The starting design is a 72-residue minibinder that lays two helices against a chitin-binding type-2 domain-containing protein from Owenia fusiformis.

Target: MMKYKIAIFAISCFMLCGVSAQYQNCTGREDGIYKQLSCTRYVECIDEVETISNCAQGEVFDIIDRRCEPSRKVSPPCGDKMNCTGLANDRYPYYDRNCTWYYTCRNEKMIGIAQECVPGAVFDYDRQACTYASDVCPPCGTGDGFVVNPCTTDSPQYKVKAKIDKMTPQNALPFGKTEN

Starting design: MTPERALMYLMFAVDDFMGFAAYYMKMKKEADEGGASDEELKELKDMLEALEKDVEKNGKDLEKLMEAIKKQ

Residues cited with numbers below 72 are the binder's, and the rest are the target's. Helix 1 runs from the target's Tyr132 and Asp135, past Val118 and Tyr102, to Arg72. Helix 2 meets Arg72, Ile111, Thr104 and Arg91. All structures are modeled, so every effect on binding is a prediction, not a measurement. Each candidate is built on and compared with the reference, the best design so far.

The first candidate combines R5K and Y9F on helix 1. Arg5 lies against the target's Tyr132 and Phe146 and forms a salt bridge with Asp135, while Tyr9 hydrogen-bonds to Asp135 and the Tyr132 backbone. The pair is predicted to impair binding severely, and no reliable pose emerges. Phenylalanine lacks the hydroxyl and lysine the flat guanidinium group, so either could weaken the network around Asp135.

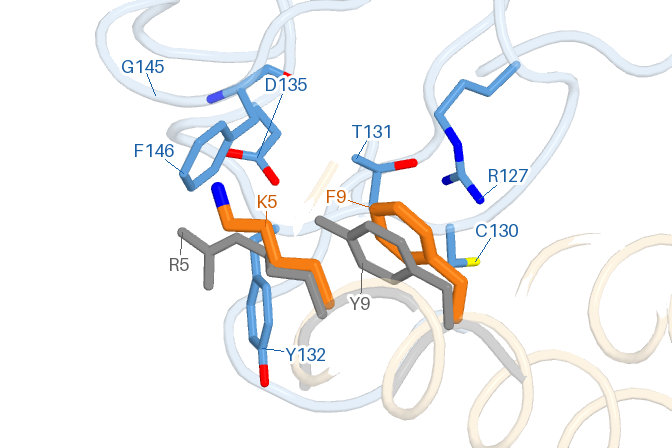
Y9F and R5K near Tyr132 and Asp135, with old side chains gray, new ones orange and target residues blue. Throughout, dashed lines are the polar contacts of just the one model drawn; the description keeps to bonds found in a majority of the models.

F12V, D16M and Y23F also alter helix 1. Phe12 covers the target's Val118, Ala121 and Tyr132, Asp16 hydrogen-bonds to Tyr102, and Tyr23 hydrogen-bonds to Arg72. This candidate is a far poorer predicted binder and cannot be placed with confidence. It gives up an aromatic ring and two polar groups together, so the cause is unresolved.

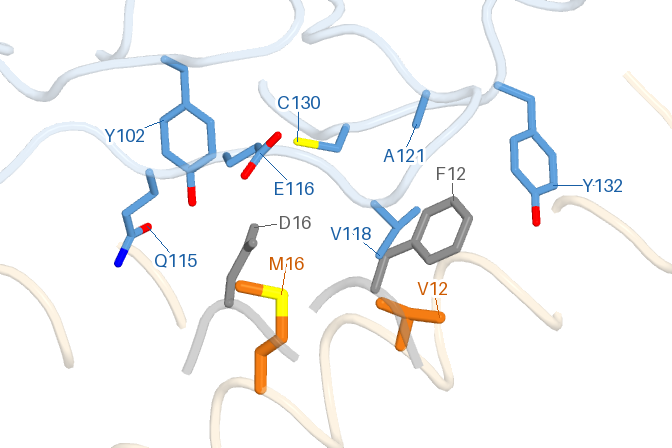
F12V and D16M with target Tyr102, Val118 and Tyr132.

F12Y adds a hydroxyl to the ring beside Val118 and Ala121, while E43A shortens a helix 2 residue touching Ile111. The candidate underperforms badly in silico, with an uncertain pose. A hydroxyl may suit this nonpolar patch poorly, although the loss of Glu43 could also contribute.

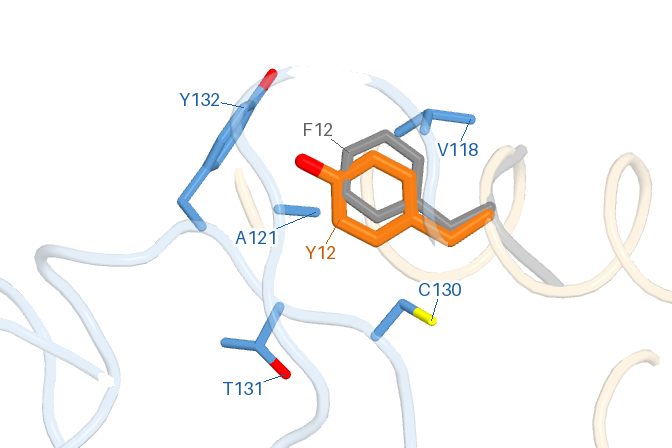
F12Y with target Val118, Ala121 and Tyr132.

Y9H replaces the tyrosine bonded to Asp135, and E40D shortens the helix 2 glutamate paired with Arg72. Together they are expected to reduce affinity sharply, and the model settles on no clear complex. Both new side chains keep polar groups but may be too short to reach the original partners.

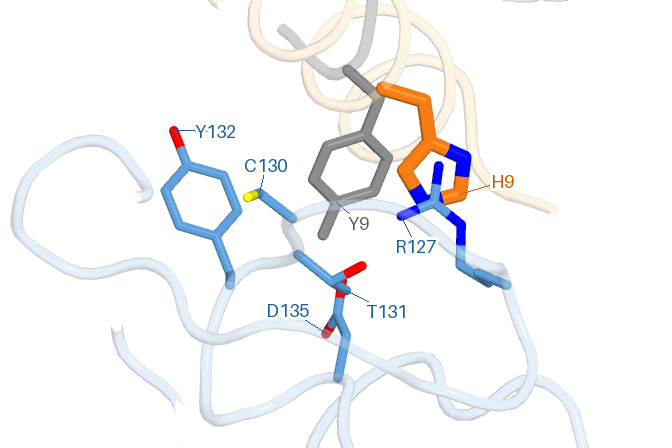
Y9H with target Arg127, Tyr132 and Asp135.

M27A removes a helix 1 methionine resting on Arg72, and M47E replaces a helix 2 methionine lying against Thr104 and Ile111. The combination is predicted to improve binding greatly and becomes the reference. Ala27 has no persistent contact, whereas Glu47 keeps both neighbors and adds salt bridges to the target's Arg91 and Arg106. An acid between two arginines is the likely source of the gain, though the substitutions are not tested separately.

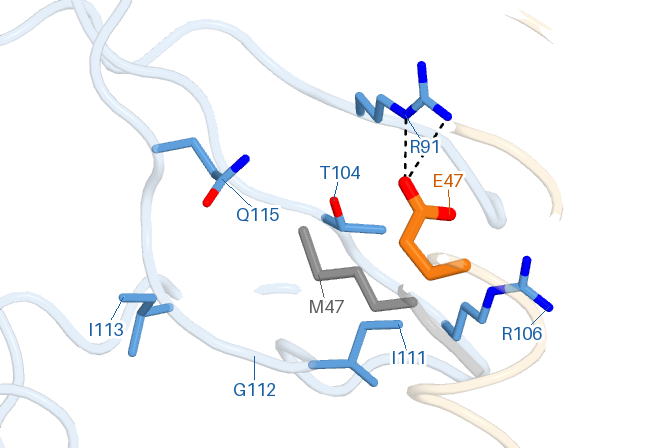
M47E with target Arg91, Thr104, Arg106 and Ile111.

Y9H next accompanies E47M, changing the tyrosine bonded to Asp135 and the glutamate bridging Arg91 and Arg106. The pair is predicted to be strongly deleterious, and its placement is unreliable. Methionine cannot form the salt bridges, and histidine may again fall short of Tyr9's partners.

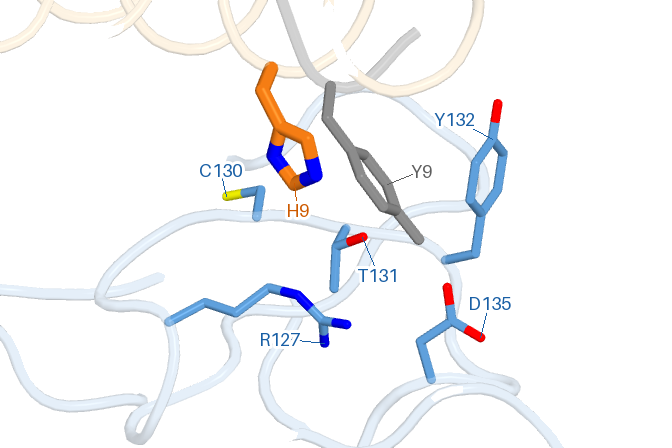
Y9H with target Thr131, Tyr132 and Asp135.

D15N, A27Q and D32E all fall on helix 1. Asp15 grazes the target's Glu116 and Val118, while Ala27 and Asp32 make no lasting contact. This candidate outperforms the reference in silico and replaces it. Asn15 settles against Val118, Gln27 brushes Arg72, and Glu32 stays clear of the target. Elsewhere, Glu47 gains a hydrogen bond to Thr104, and Leu44 leaves Ile111. Removing a negative charge near Glu116 may help, but no substitution can be credited alone.

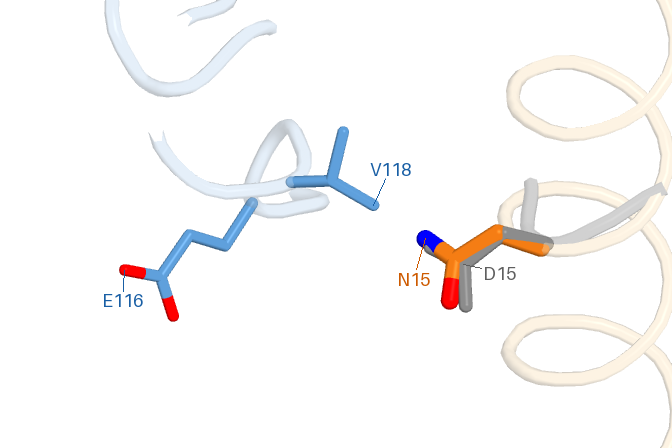
D15N with target Glu116 and Val118.

R5M and D54P replace the arginine paired with the target's Asp135 and the helix 2 aspartate paired with Arg91. The result is a much poorer predicted binder with no dependable pose. Neither new residue can form a salt bridge, and proline may also distort the helix.

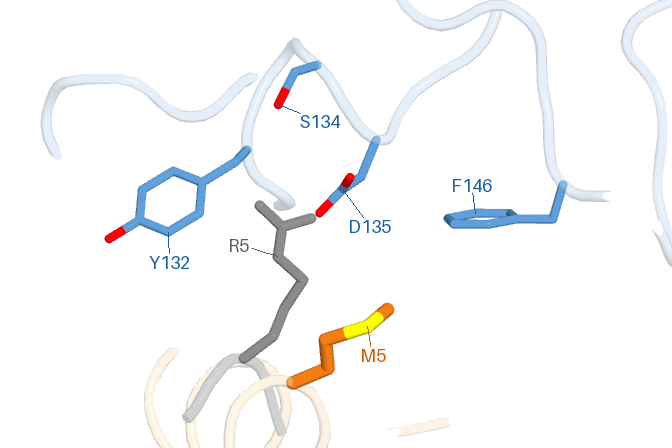
R5M with target Tyr132, Asp135 and Phe146.

F12V is now combined with G19A and Y23S. Phe12 spans Val118, Ala121, Thr131 and Tyr132, Gly19 skims Gln115, and Tyr23 bonds to Arg72 while covering Gly112 and Ile113. Affinity is expected to fall steeply. Val12 reaches only Cys130, Ala19 still skims Gln115, and Ser23 scarcely meets Ile113. Tyr9 also loses its bond to the Tyr132 backbone, and Asn15 leaves Val118. The small side chains probably cannot fill the space left by two rings.

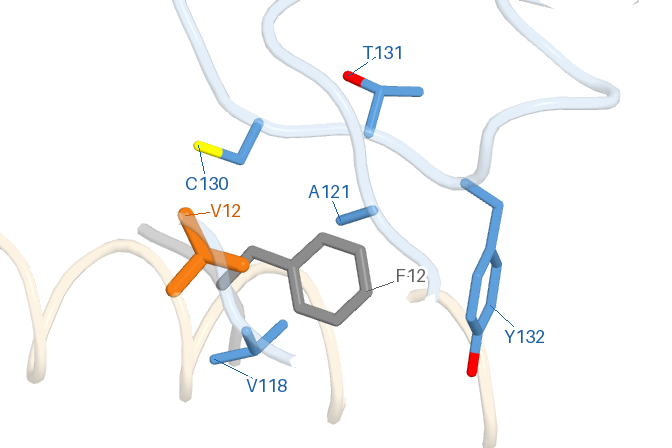
F12V with target Val118, Ala121, Cys130 and Tyr132.

M1A, R5D and F12Y alter the N-terminal methionine that grazes Phe146, the arginine paired with Asp135, and the ring beside Val118. They are predicted to impair binding severely, leaving the pose undetermined. Asp5 would bring a like charge toward the target's Asp135, so this result cannot be assigned to Tyr12 alone.

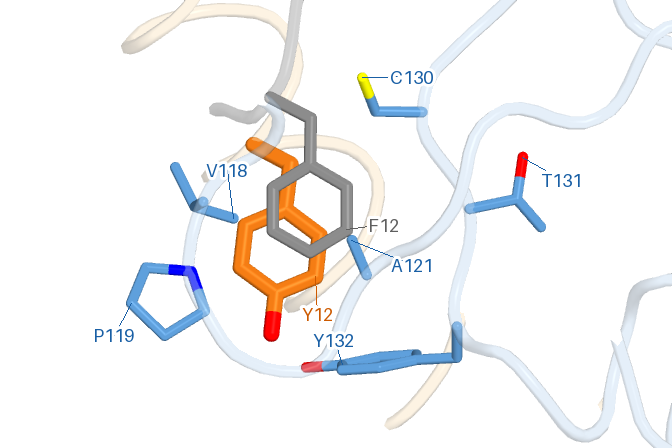
F12Y with target Val118, Pro119, Ala121 and Tyr132.

Y23L replaces the tyrosine bonded to Arg72, and N58Q lengthens a helix 2 residue just within reach of Arg127. The candidate falls far behind the reference in silico. Leu23 retains only Gly112, and Gln58 has no stable contact. Asp16 also loses its hydrogen bonds to Tyr102 and Gln115, and Tyr9 leaves Arg127, suggesting that Tyr23 helps seat helix 1 as a whole.

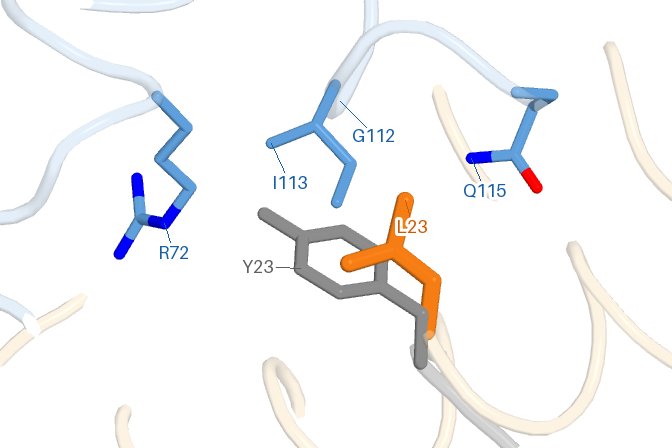
Y23L with target Arg72, Gly112 and Ile113.

Y9W, E43D and D46Q come next. Tyr9 bonds to Tyr132 and Asp135, Glu43 pairs with Lys109 and touches Ile111, and Asp46 on helix 2 has no regular partner. The set is predicted to be neutral and is not carried forward. Trp9 lies against Arg127 and Phe146 and hydrogen-bonds to Thr131, Asp43 keeps both contacts, and Gln46 bonds to Arg106. Leu44 regains Ile111, while Arg5 leaves Tyr132 and Phe20 leaves Gly112. Gains and losses may cancel, with tryptophan offering another large ring that donates a hydrogen bond.

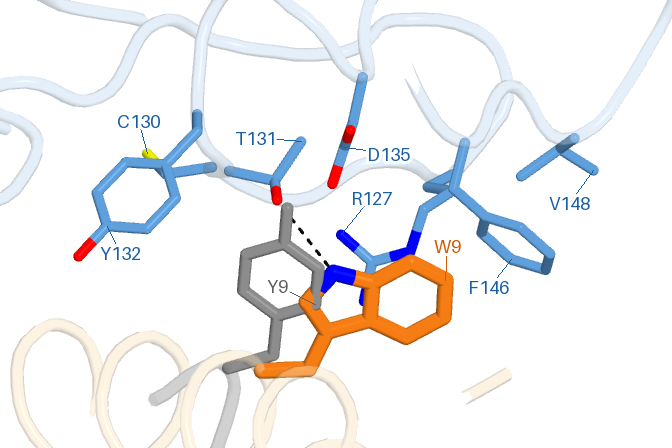
Y9W with target Arg127, Thr131 and Phe146.

D16A, F20Y and D54S change the aspartate bonded to Tyr102, the helix 1 ring against Gly112 and Gln115, and the aspartate paired with Arg91. A large drop in affinity is expected, and no trustworthy complex forms. Losing two carboxylates is a plausible cause, which leaves the effect of Tyr20 unknown.

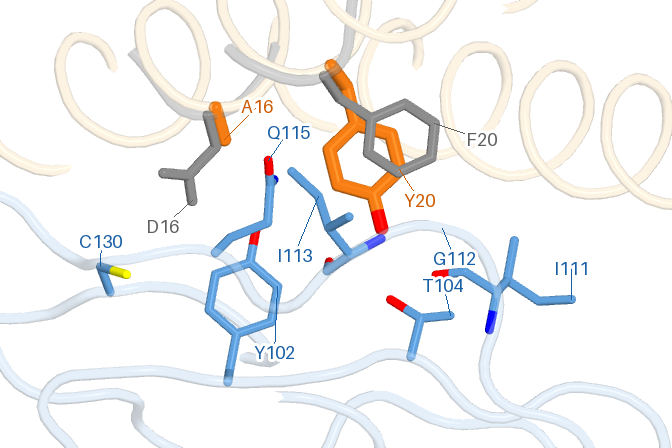
D16A and F20Y with target Tyr102, Gly112 and Gln115.

D16M and E47M put methionine in place of the acid bonded to Tyr102 and the acid engaging Arg91, Arg106 and Thr104. The pair is predicted to be highly deleterious, again without a well-defined pose. Nonpolar bulk apparently does not replace these polar interactions.

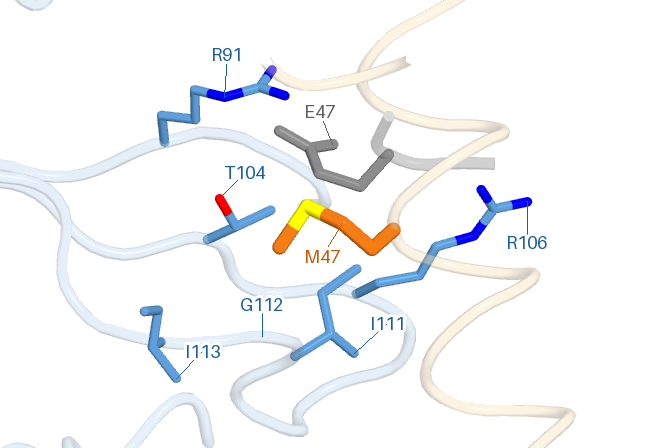
E47M with target Arg91, Thr104 and Arg106.

Q27A, E47Q and A50L alter the glutamine brushing Arg72, the glutamate between the arginines, and a helix 2 alanine at the edge of Arg91 and Arg106. This candidate is a poorer predicted binder. Gln47 touches Thr104 and Ile111 but loses the salt bridges and hydrogen bond, while Ala27 and Leu50 make no sustained contact. Glutamine nearly matches glutamate in shape, which points to the importance of charge.

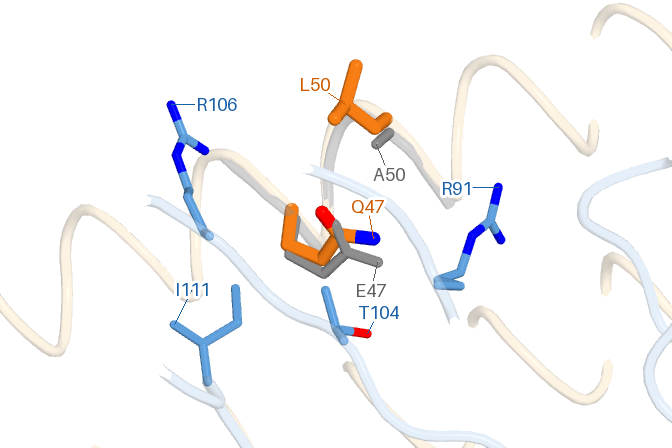
E47Q and A50L with target Arg91, Thr104 and Arg106.

Q27R, E47M and N58L change the residues that respectively brush Arg72, bridge Arg91 and Arg106, and graze Arg127. The candidate underperforms in silico. Arg27 brings a positive charge close to the target's Arg72, Met47 only rests against Thr104 and Ile111, and Leu58 still grazes Arg127, which Tyr9 leaves. Repulsion and lost salt bridges probably both contribute. Because the pose survives E47M here, the larger earlier losses likely also involve Y9H and D16M.

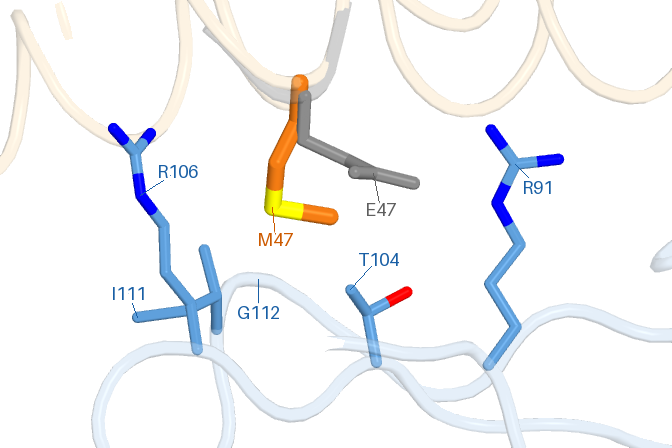
E47M with target Arg91, Arg106 and Ile111.

F20M replaces the ring against Gly112 and Gln115, and E47F replaces the glutamate held by Arg91, Arg106 and Thr104. The pair is expected to reduce affinity greatly. Met20 keeps only Gln115, while Phe47 lies against Arg91, Thr104 and Ile111 without polar bonds. Ring contact seems a poor substitute for charge pairing, though F20M may share in the loss.

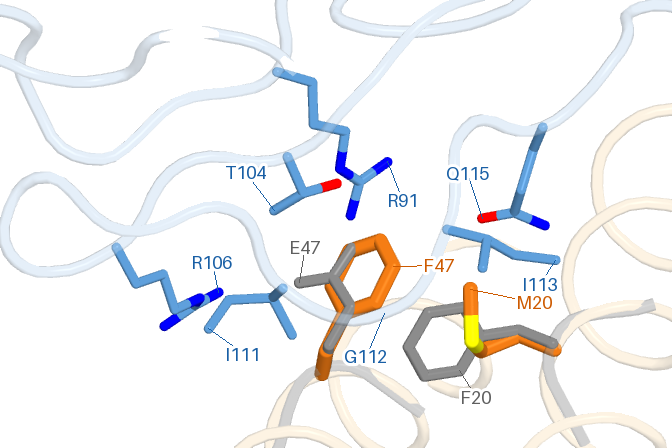
E47F and F20M with target Arg91, Arg106, Ile111 and Gln115.

The best design overall carries D15N, M27Q, D32E and M47E. It is a far better predicted binder than the starting design, and its interface is modeled with confidence.

Final design: MTPERALMYLMFAVNDFMGFAAYYMKQKKEAEEGGASDEELKELKDELEALEKDVEKNGKDLEKLMEAIKKQ

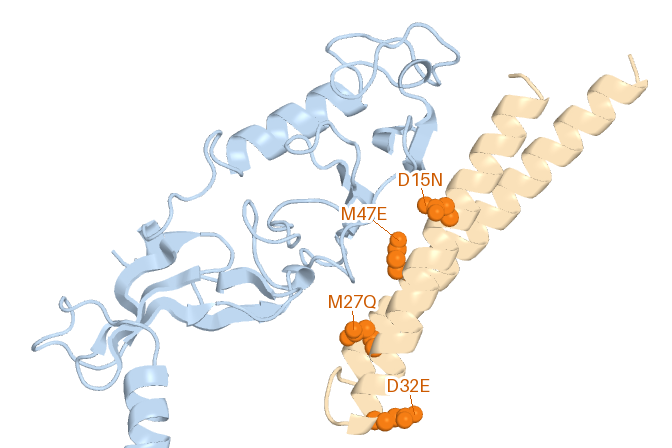
The final complex, with the target pale blue, the binder pale orange and side chains that differ from the start as orange spheres.

The predictions favor acids on helix 2 facing this target's basic residues, above all Glu47 between Arg91 and Arg106, supported by Asp54 at Arg91 and either acid at position 43 beside Lys109. On helix 1, they favor Arg5 at Asp135, a large hydrogen-bonding aromatic (tyrosine or tryptophan) at position 9, and Asp16 at Tyr102. Phe12 covers the patch around Val118, Phe20 lies against Gly112 and Gln115, and Tyr23 supplies both a ring and a hydroxyl at Arg72. Neutral amides appear to suit the peripheral positions 15 and 27.

The predictions disfavor uncharged residues at positions 16 and 47, smaller side chains in place of the interface rings, tyrosine at position 12, proline within helix 2, and like charges near the target's Asp135 or Arg72. Every candidate carries several substitutions, so these preferences are inferences, firmest where they recur, as at position 47.